# Mutating a nanobody against an Aeromonas WYL domain-containing protein

Our target was a WYL domain-containing protein from Aeromonas, possibly a single domain of it: MDVLAAICRAIHTKHPVAIRYHSMSSGKSERVIVPFTLIDTGLRWHVRDFDRKSSEFRDFVIMRIEALTLLDEDLKANERPDKDIQWTASLS

We started from this nanobody, numbered sequentially along its chain: QVQLVESGGGLVRTGGSLRLSCAASGSGFTMDLVKWYRQAPGLQREWIATIYSDGSTSYASSVEGRFTGSRENEETVYLYLNNLEPEDTAVYYCEVLTWKTNEFYWGQGTQVTVSS

This is the structural model for those sequences.
């Protein structure tokens, strides 16, 4: 499965995504994210998202997403990108 | 070779209740994420509920308040159907993701028929 393409689709169709993620420091975890943009850092792709596990907006490294599935659930108001104050402030 | 078995369907009257179960055959299988769908003849499959590995749940608006999902353990989940109406008549399926193999599984479904 092409994770980048699936994340692009989730952003476009506004779906939450369940992922299995491998952090180098904390190991593997399952979480639900609400992605809203992709970031090319030159070396790696990242996704900016609302992370339901921590209830915070976070970046995740795309190549560390080991598996994913799009969810059929609706988004919550606090998960929209206009609520990401750190991201919005960095744009200005 | 994991096989999912949905069960608990049947014929009930309007206002009745049923408990559906989704159980994995075989030892060592883990139901990490379980989705319930239903399909009436001639219609597309409809998502109705998700049961996560931690036991939390989410529901489609069409069934919220009437249907309740619960996790018994890593190999069995239930879907409680309450206040059933004829429009709930469908074949009910569970679809399961296990992170260990990154594979999706589903069974043959269980028929729910609600009579007036």
């Amino acid at each position: 499965m092409d994770v980048l393409a699936a994340i692009c689709r989730a952003i476009h169709t506004k779906h939450p995504v369940a992922i299995r993620y491998h952090s180098m420091s904390s190991g593997k975890s399952e979480r639900v994210i609400v992605p809203f943009t992709l970031i090319d850092t030159g070396l790696r792709w990242h996704v900016r998202d609302f992370d339901r596990k921590s209830s915070e907006f976070r970046d995740f490294v795309i190549m560390r997403i080991e598996a994913l599935t799009l969810l059929d659930e609706d988004l919550k108001a606090n998960e929209r990108p206009d609520k990401d104050i750190q991201w919005t402030a960095s744009l200005s | 070779q994991v096989q999912l078995v949905e069960s608990g369907g049947g014929l009930v009257r309007t206002g009745g209740s049923l408990r559906l179960s989704c159980a994995a055959s075989g030892s060592g299988f883990t139901m990490d994420l379980v989705k319930w769908y239903r399909q009436a003849p001639g219609l597309q499959r409809e998502w109705i509920a998700t049961i996560y590995s931690d036991g939390s749940t989410s529901y489609a608006s069409s069934v919220e308040g009437r249907f309740t999902g619960s996790r018994e353990n890593e190999e069995t989940v239930y879907l409680y159907l309450n206040n059933l109406e004829p429009e709930d008549t469908a074949v009910y399926y569970c679809e399961v993701l296990t992170w260990k193999t990154n594979e999706f599984y589903w069974g043959q479904g269980t028929q729910v028929t609600v009579s007036s």

Every structure and binding effect here was predicted by computation, and none was measured.

## 1. Lys35 to Arg

It seemed that Lys35 to Arg, placed in CDR1 of the starting nanobody, was favorable to predicted binding. Lysine had rested against target Leu71. Arginine kept that contact and added a salt bridge to target Glu73, probably helped by its longer reach. Elsewhere, the binder's Tyr52 settled against target Lys53, its Phe104 met target Leu71, and its Asn102 hydrogen-bonded to target Thr69. This became our working design.

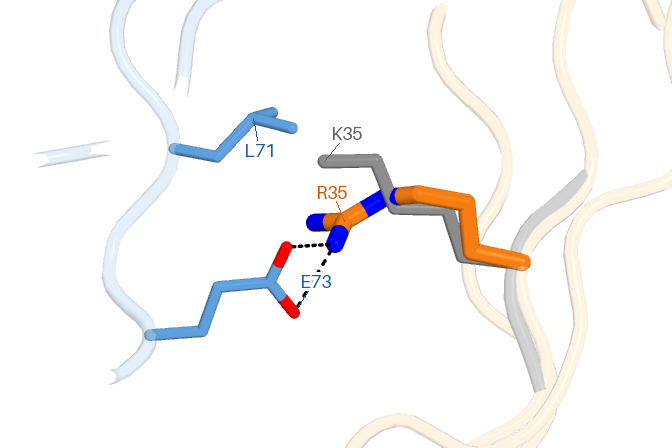
Lys35 to Arg near target Leu71 and Glu73, with the old binder laid onto the new pose, the old side chain gray, the new one orange and target residues blue. Dashes in these pictures mark polar contacts in a single prediction; a bond that most other predictions lack is treated as absent in the text.

## 2. Gly55 to Glu

According to the structural model, Gly55 to Glu left binding about the same. Neither residue at this CDR2 position made lasting contact with the target, so the added charge apparently had little to act on. We kept glycine.

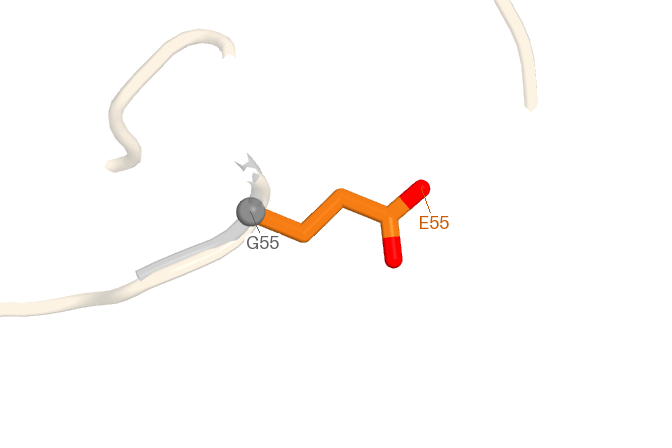
Gly55 to Glu, with no target residue close enough to be drawn.

## 3. Asp32 to Phe

In the Asp32 to Phe variant, predicted binding was weaker than in the working design. You might expect that removing an acid near target Glu30 would help. But both side chains at this CDR1 position only grazed Glu30, and the contacts did not explain the loss. Aspartate stayed.

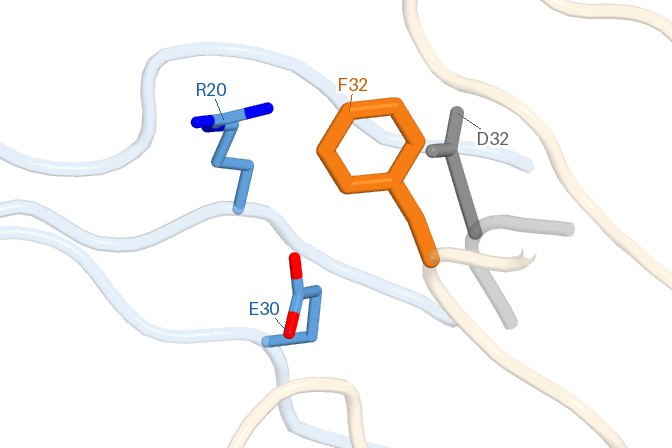
Asp32 to Phe near target Arg20 and Glu30.

## 4. Ser53 to Tyr and Trp99 to Leu

Ser53 to Tyr with Trp99 to Leu came out far behind the working design in the predictions, with no reliable placement on the target. In CDR2, Ser53 had hydrogen-bonded to target Glu30 through backbone and side chain. In CDR3, Trp99 had also bonded to Glu30 while lying across the target's strands at Ala18, Ile19, Arg20, Ala67 and Leu68. Leucine lacks tryptophan's broad ring and hydrogen-bond donor, and tyrosine is much bulkier than serine, so either mutation could have been responsible.

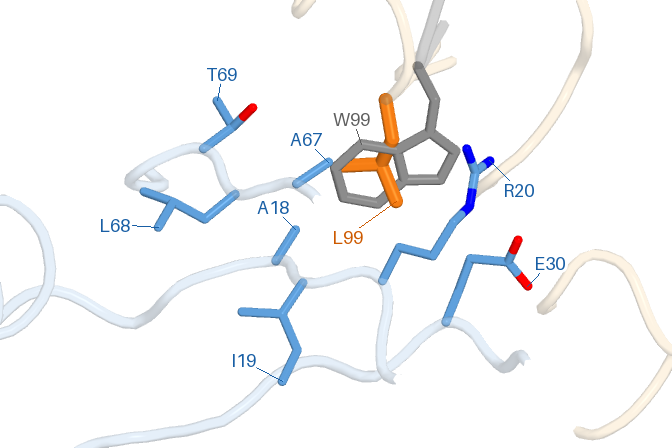
Trp99 to Leu among target Ala18, Ile19, Arg20, Glu30, Ala67, Leu68 and Thr69.

## 5. Asp32 to Phe and Ser53 to Arg

It appeared that Asp32 to Phe with Ser53 to Arg was very unfavorable to predicted binding, and the pose was uncertain. Arginine might look like a natural partner for target Glu30, but it replaced a short hydroxyl already bonded there. Phe32 had been a setback alone, so we could not put the whole loss on arginine.

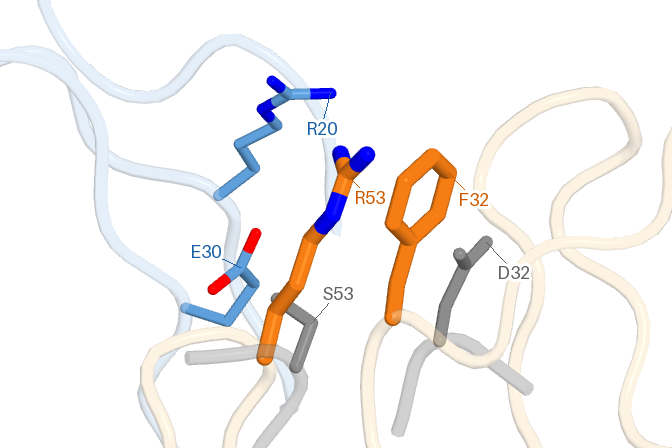
Ser53 to Arg and Asp32 to Phe near target Arg20 and Glu30.

## 6. Leu97 to Phe

According to the model, Leu97 to Phe increased binding. In the working design, this CDR3 leucine had only brushed target Ala18 and Thr69. Phenylalanine sat against Thr69, suggesting that the larger ring filled spare room over the strand. The binder's Leu33 also gained contact with target Val32, although its Asn102 lost the hydrogen bond to Thr69. We carried Phe97 forward alongside Arg35.

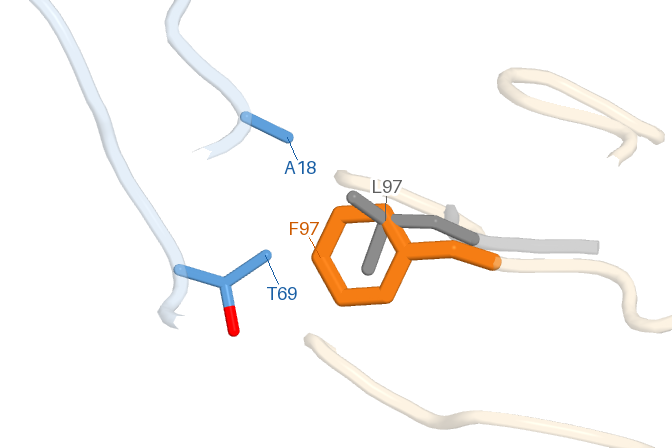
Leu97 to Phe beside target Ala18 and Thr69.

## 7. Tyr52 to Asp

With Tyr52 to Asp, the predicted association was far weaker than in the working design. This CDR2 tyrosine had lain against target Glu30, Arg31 and Lys53, hydrogen-bonding to the Lys53 backbone. Aspartate held no lasting contact, despite the basic residues nearby. The binder's Asp32 also ended up near the like charge of Glu30, and its framework Tyr37 lost hold of target Glu73. This site seemed to need the ring's surface more than a charge.

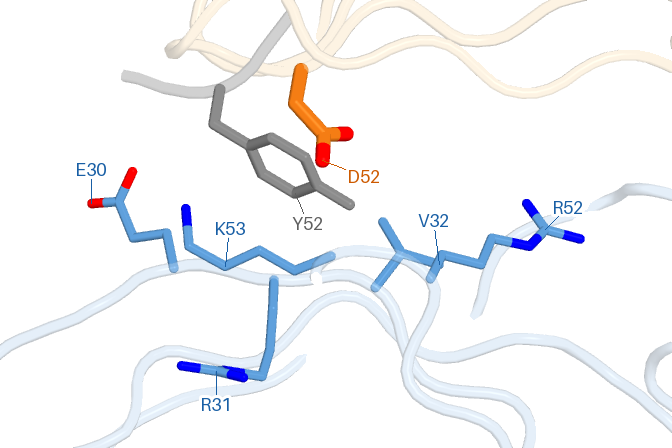
Tyr52 to Asp near target Glu30, Arg31, Val32, Arg52 and Lys53.

## 8. Tyr52 to Leu and Ser53 to Arg

Tyr52 to Leu with Ser53 to Arg fell behind the working design in predicted binding. Leucine touched target Arg31 and Val32 but gave up tyrosine's contacts with Glu30 and Lys53. Arginine merely skimmed Glu30, forming no salt bridge to replace serine's hydrogen bonds. Both positions lost contacts, and we could not separate their effects.

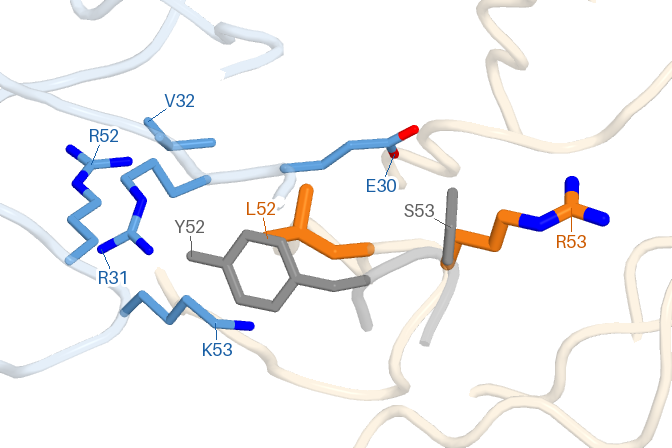
Tyr52 to Leu and Ser53 to Arg near target Glu30, Arg31, Val32, Arg52 and Lys53.

## 9. Ser53 to Asn

It seemed that Ser53 to Asn was highly unfavorable to predicted binding. Here we saw position 53 changed by itself. Asparagine can donate hydrogen bonds, yet both the backbone and side-chain bonds to target Glu30 disappeared. The binder's Leu33 lost contact with Glu30 too. Being polar was apparently not enough, and size and geometry probably mattered as well.

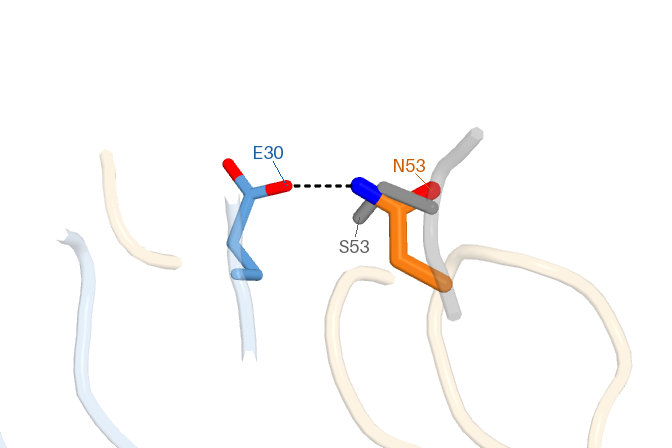
Ser53 to Asn beside target Glu30.

## 10. Ser56 to Ala and Ser58 to Gly

According to the model, Ser56 to Ala with Ser58 to Gly, both in CDR2, greatly decreased binding. Position 56 only grazed target Lys53 before and after. Ser58, however, had rested on target Arg52 and hydrogen-bonded to its backbone, whereas glycine hardly touched it. The binder's Tyr52 also lost its bond to the Lys53 backbone. Position 58 was the likelier cause, though it was not changed alone.

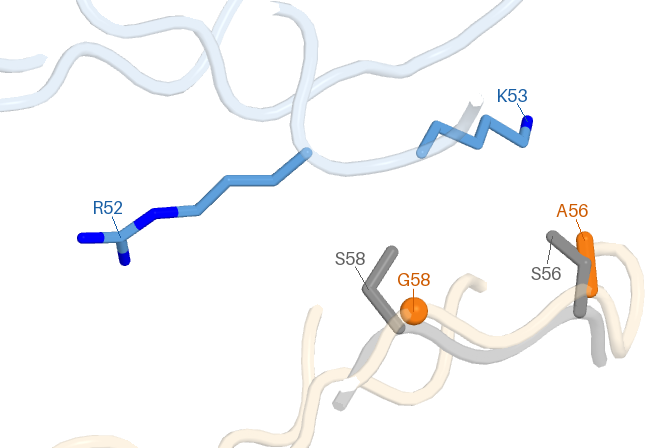
Ser58 to Gly and Ser56 to Ala near target Arg52 and Lys53.

## 11. Phe104 to Ile

In the Phe104 to Ile variant, modelled binding was weaker than in the working design. The CDR3 phenylalanine had leaned on target Leu71, while isoleucine made no sustained contact. It was still hydrophobic, but presumably too short. The binder's Arg35 also drew near the like charge of target Arg52.

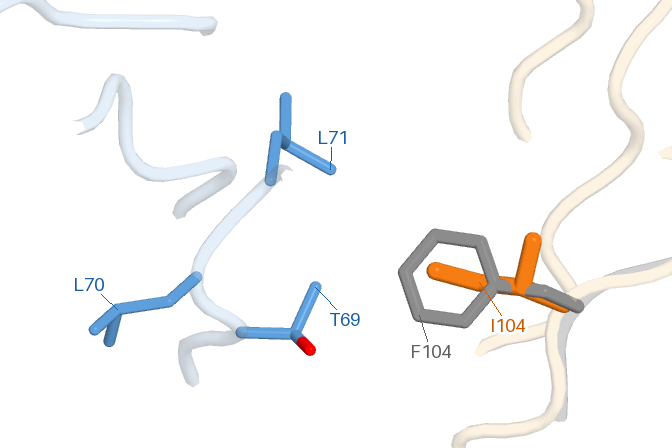
Phe104 to Ile near target Thr69, Leu70 and Leu71.

## 12. Ser53 to Thr and Ser56 to Gly

Ser53 to Thr with Ser56 to Gly came out ahead of the working design in the predictions. Threonine preserved both kinds of hydrogen bond to target Glu30. Glycine gave up a faint contact with target Lys53, and the binder's Tyr52 lost its bond to that residue's backbone, so the contacts did not explain the gain. Threonine's branch may have steadied the loop, or glycine may have eased its turn. Both mutations joined the working design.

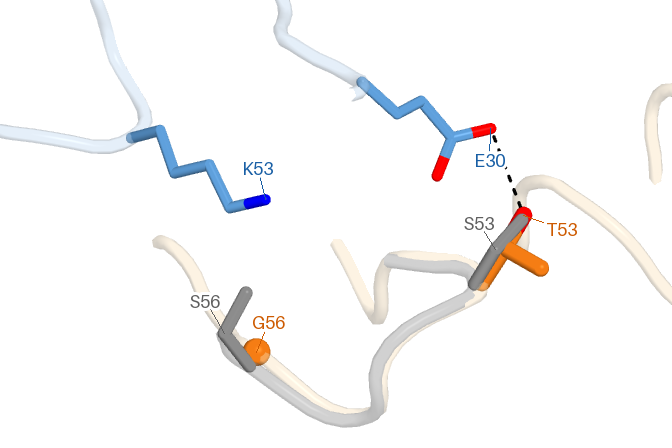
Ser53 to Thr and Ser56 to Gly near target Glu30 and Lys53.

## 13. Tyr52 to Trp and Trp99 to Glu

It appeared that Tyr52 to Trp with Trp99 to Glu was very unfavorable to predicted binding, leaving no dependable pose. Glutamate removed the ring spanning the target's strands and put an acid where tryptophan had bonded to target Glu30. That was a plausible cause, but the larger ring at binder position 52 might also have fitted poorly against target Arg31 and Val32.

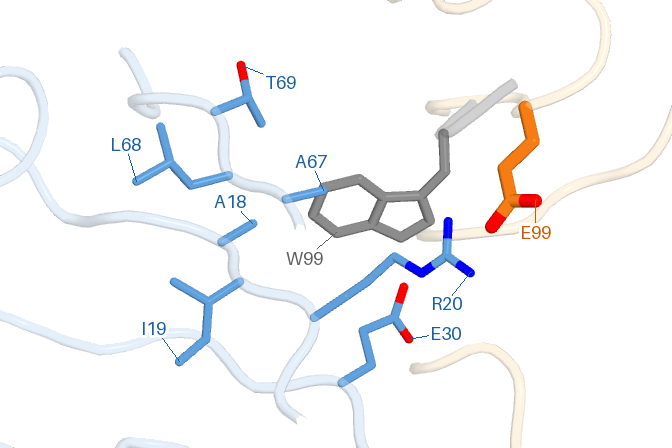
Trp99 to Glu, laid onto the earlier design's pose, among target Ala18, Ile19, Arg20, Glu30, Ala67, Leu68 and Thr69.

## 14. Arg35 to Trp and Phe97 to Tyr

According to the model, Arg35 to Trp with Phe97 to Tyr sharply decreased binding, and no convincing complex emerged. Tryptophan could not replace arginine's salt bridge to target Glu73, while tyrosine added a hydroxyl to the ring that had rested on target Thr69. Lost charge, crowding or both could have contributed.

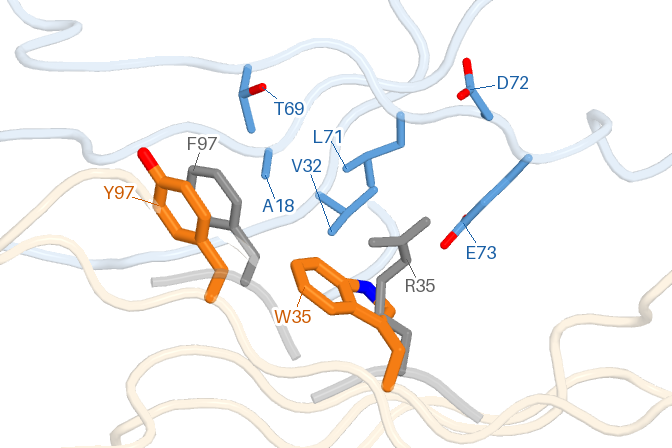
Arg35 to Trp and Phe97 to Tyr near target Ala18, Val32, Thr69, Leu71, Asp72 and Glu73.

## 15. Asp32 to Leu

With Asp32 to Leu, predicted binding was far weaker than in the working design, and the model could not place the nanobody with confidence. Aspartate's glancing contact with target Glu30 did not account for this. Since phenylalanine had also been a setback, aspartate may have helped shape CDR1 in a way hydrophobic residues could not.

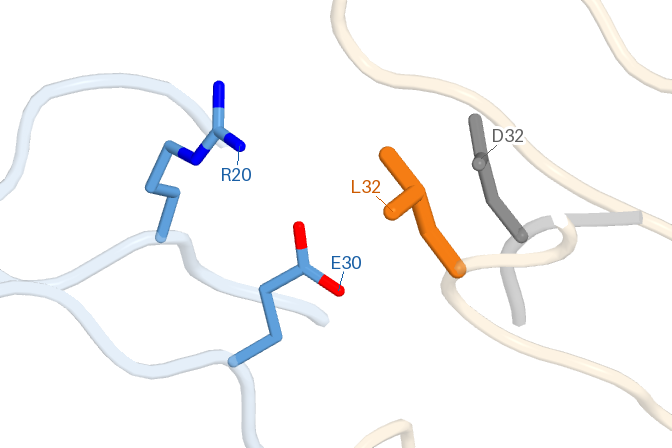
Asp32 to Leu near target Arg20 and Glu30.

## 16. Thr53 to His

Thr53 to His landed far behind the working design in the predictions. The backbone hydrogen bond to target Glu30 survived, but the side-chain bond was gone, and the binder's Trp99 no longer lay against Glu30. As with asparagine, a larger polar group seemed unable to stand in for a small hydroxyl.

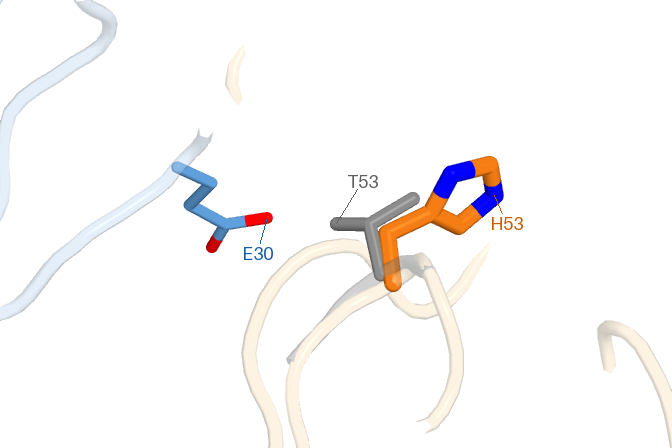
Thr53 to His beside target Glu30.

## 17. Asp32 to Phe and Ser58 to Arg

It seemed that Asp32 to Phe with Ser58 to Arg was strongly unfavorable to predicted binding, with no trustworthy pose. Arginine replaced the serine bonded to the backbone of target Arg52, bringing bulk and positive charge toward a basic loop. Repulsion was plausible, but Phe32 carried its own penalty and clouded the comparison.

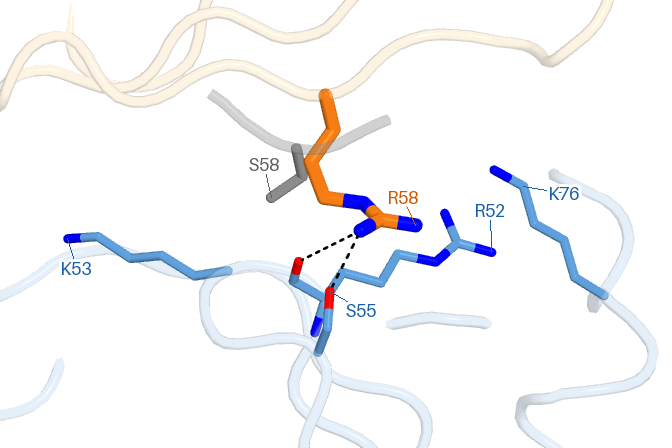
Ser58 to Arg near target Arg52, Lys53, Ser55 and Lys76.

## 18. Leu33 to Gly

According to the model, Leu33 to Gly greatly decreased binding and left the pose unresolved. This CDR1 leucine had nestled against target Glu30 and Val32. Glycine removed that packing surface and may also have loosened the binder's backbone.

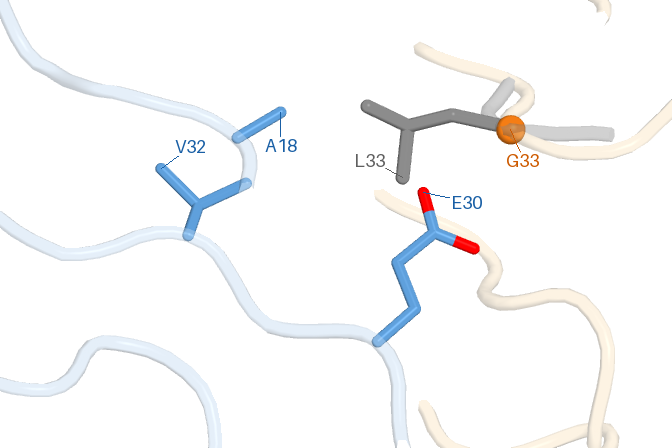
Leu33 to Gly near target Ala18, Glu30 and Val32.

## 19. Arg35 to Leu and Tyr52 to Arg

In the Arg35 to Leu and Tyr52 to Arg variant, predicted binding was far weaker than in the working design. Leucine lost the salt bridge and only brushed target Leu71 and Glu73. The new arginine kept just Val32 among tyrosine's target partners. In the binder's framework, Tyr37 let go of target Glu73 and Glu46 lost its salt bridge to target Lys76. A new hydrogen bond from binder Thr50 to Glu73 apparently could not compensate.

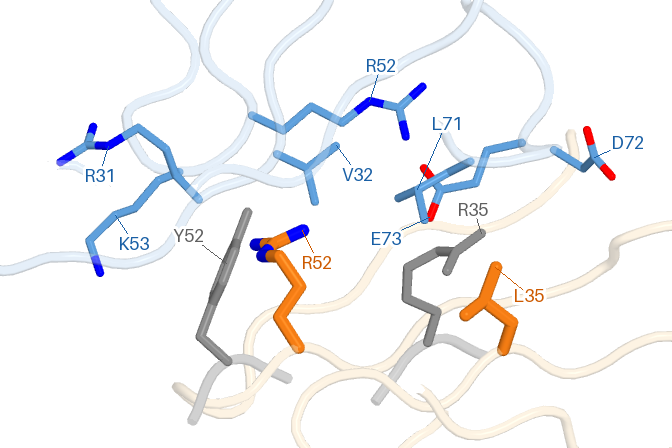
Tyr52 to Arg and Arg35 to Leu near target Arg31, Val32, Arg52, Lys53, Leu71, Asp72 and Glu73.

## What the predictions favored for this target

The best design was variant 12, carrying Lys35 to Arg, Ser53 to Thr, Ser56 to Gly and Leu97 to Phe. It had a confidently modelled interface and was predicted to bind far better than the starting nanobody.

Its sequence was: QVQLVESGGGLVRTGGSLRLSCAASGSGFTMDLVRWYRQAPGLQREWIATIYTDGGTSYASSVEGRFTGSRENEETVYLYLNNLEPEDTAVYYCEVFTWKTNEFYWGQGTQVTVSS

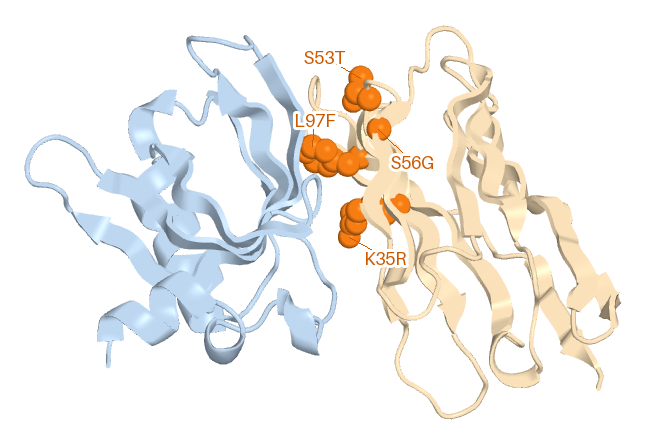
The whole final complex, with the target pale blue, the binder pale orange and side chains that differ from the start as orange spheres.

So what did this target want? Around its Glu30, the predictions favored a small hydroxyl at binder position 53, leucine at 33 and tyrosine at 52. Across its strands and toward Leu71, they favored aromatic rings: Phe97, Phe104 and the broad Trp99, although that tryptophan was only ever replaced alongside another mutation.

The target's loops were met by complementary charges and hydrogen bonds. Binder Arg35 paired with target Glu73, binder Asp54 with target Lys53, and binder Ser58 with the backbone of target Arg52. The framework took part too, with Tyr37 on target Glu73, Arg45 on Asp72, and Glu46 and Trp47 on Lys76, though none of these framework residues was mutated.

The predictions argued against side chains larger than threonine at binder position 53, hydrophobic replacements for Asp32, and trimming Leu33, Tyr52 or Phe104. Variants that gave up Arg35 or Ser58 also fared poorly, always with a second mutation present. Above all, the predictions favored keeping the close fit around target Glu30 over adding a charge that merely looked complementary.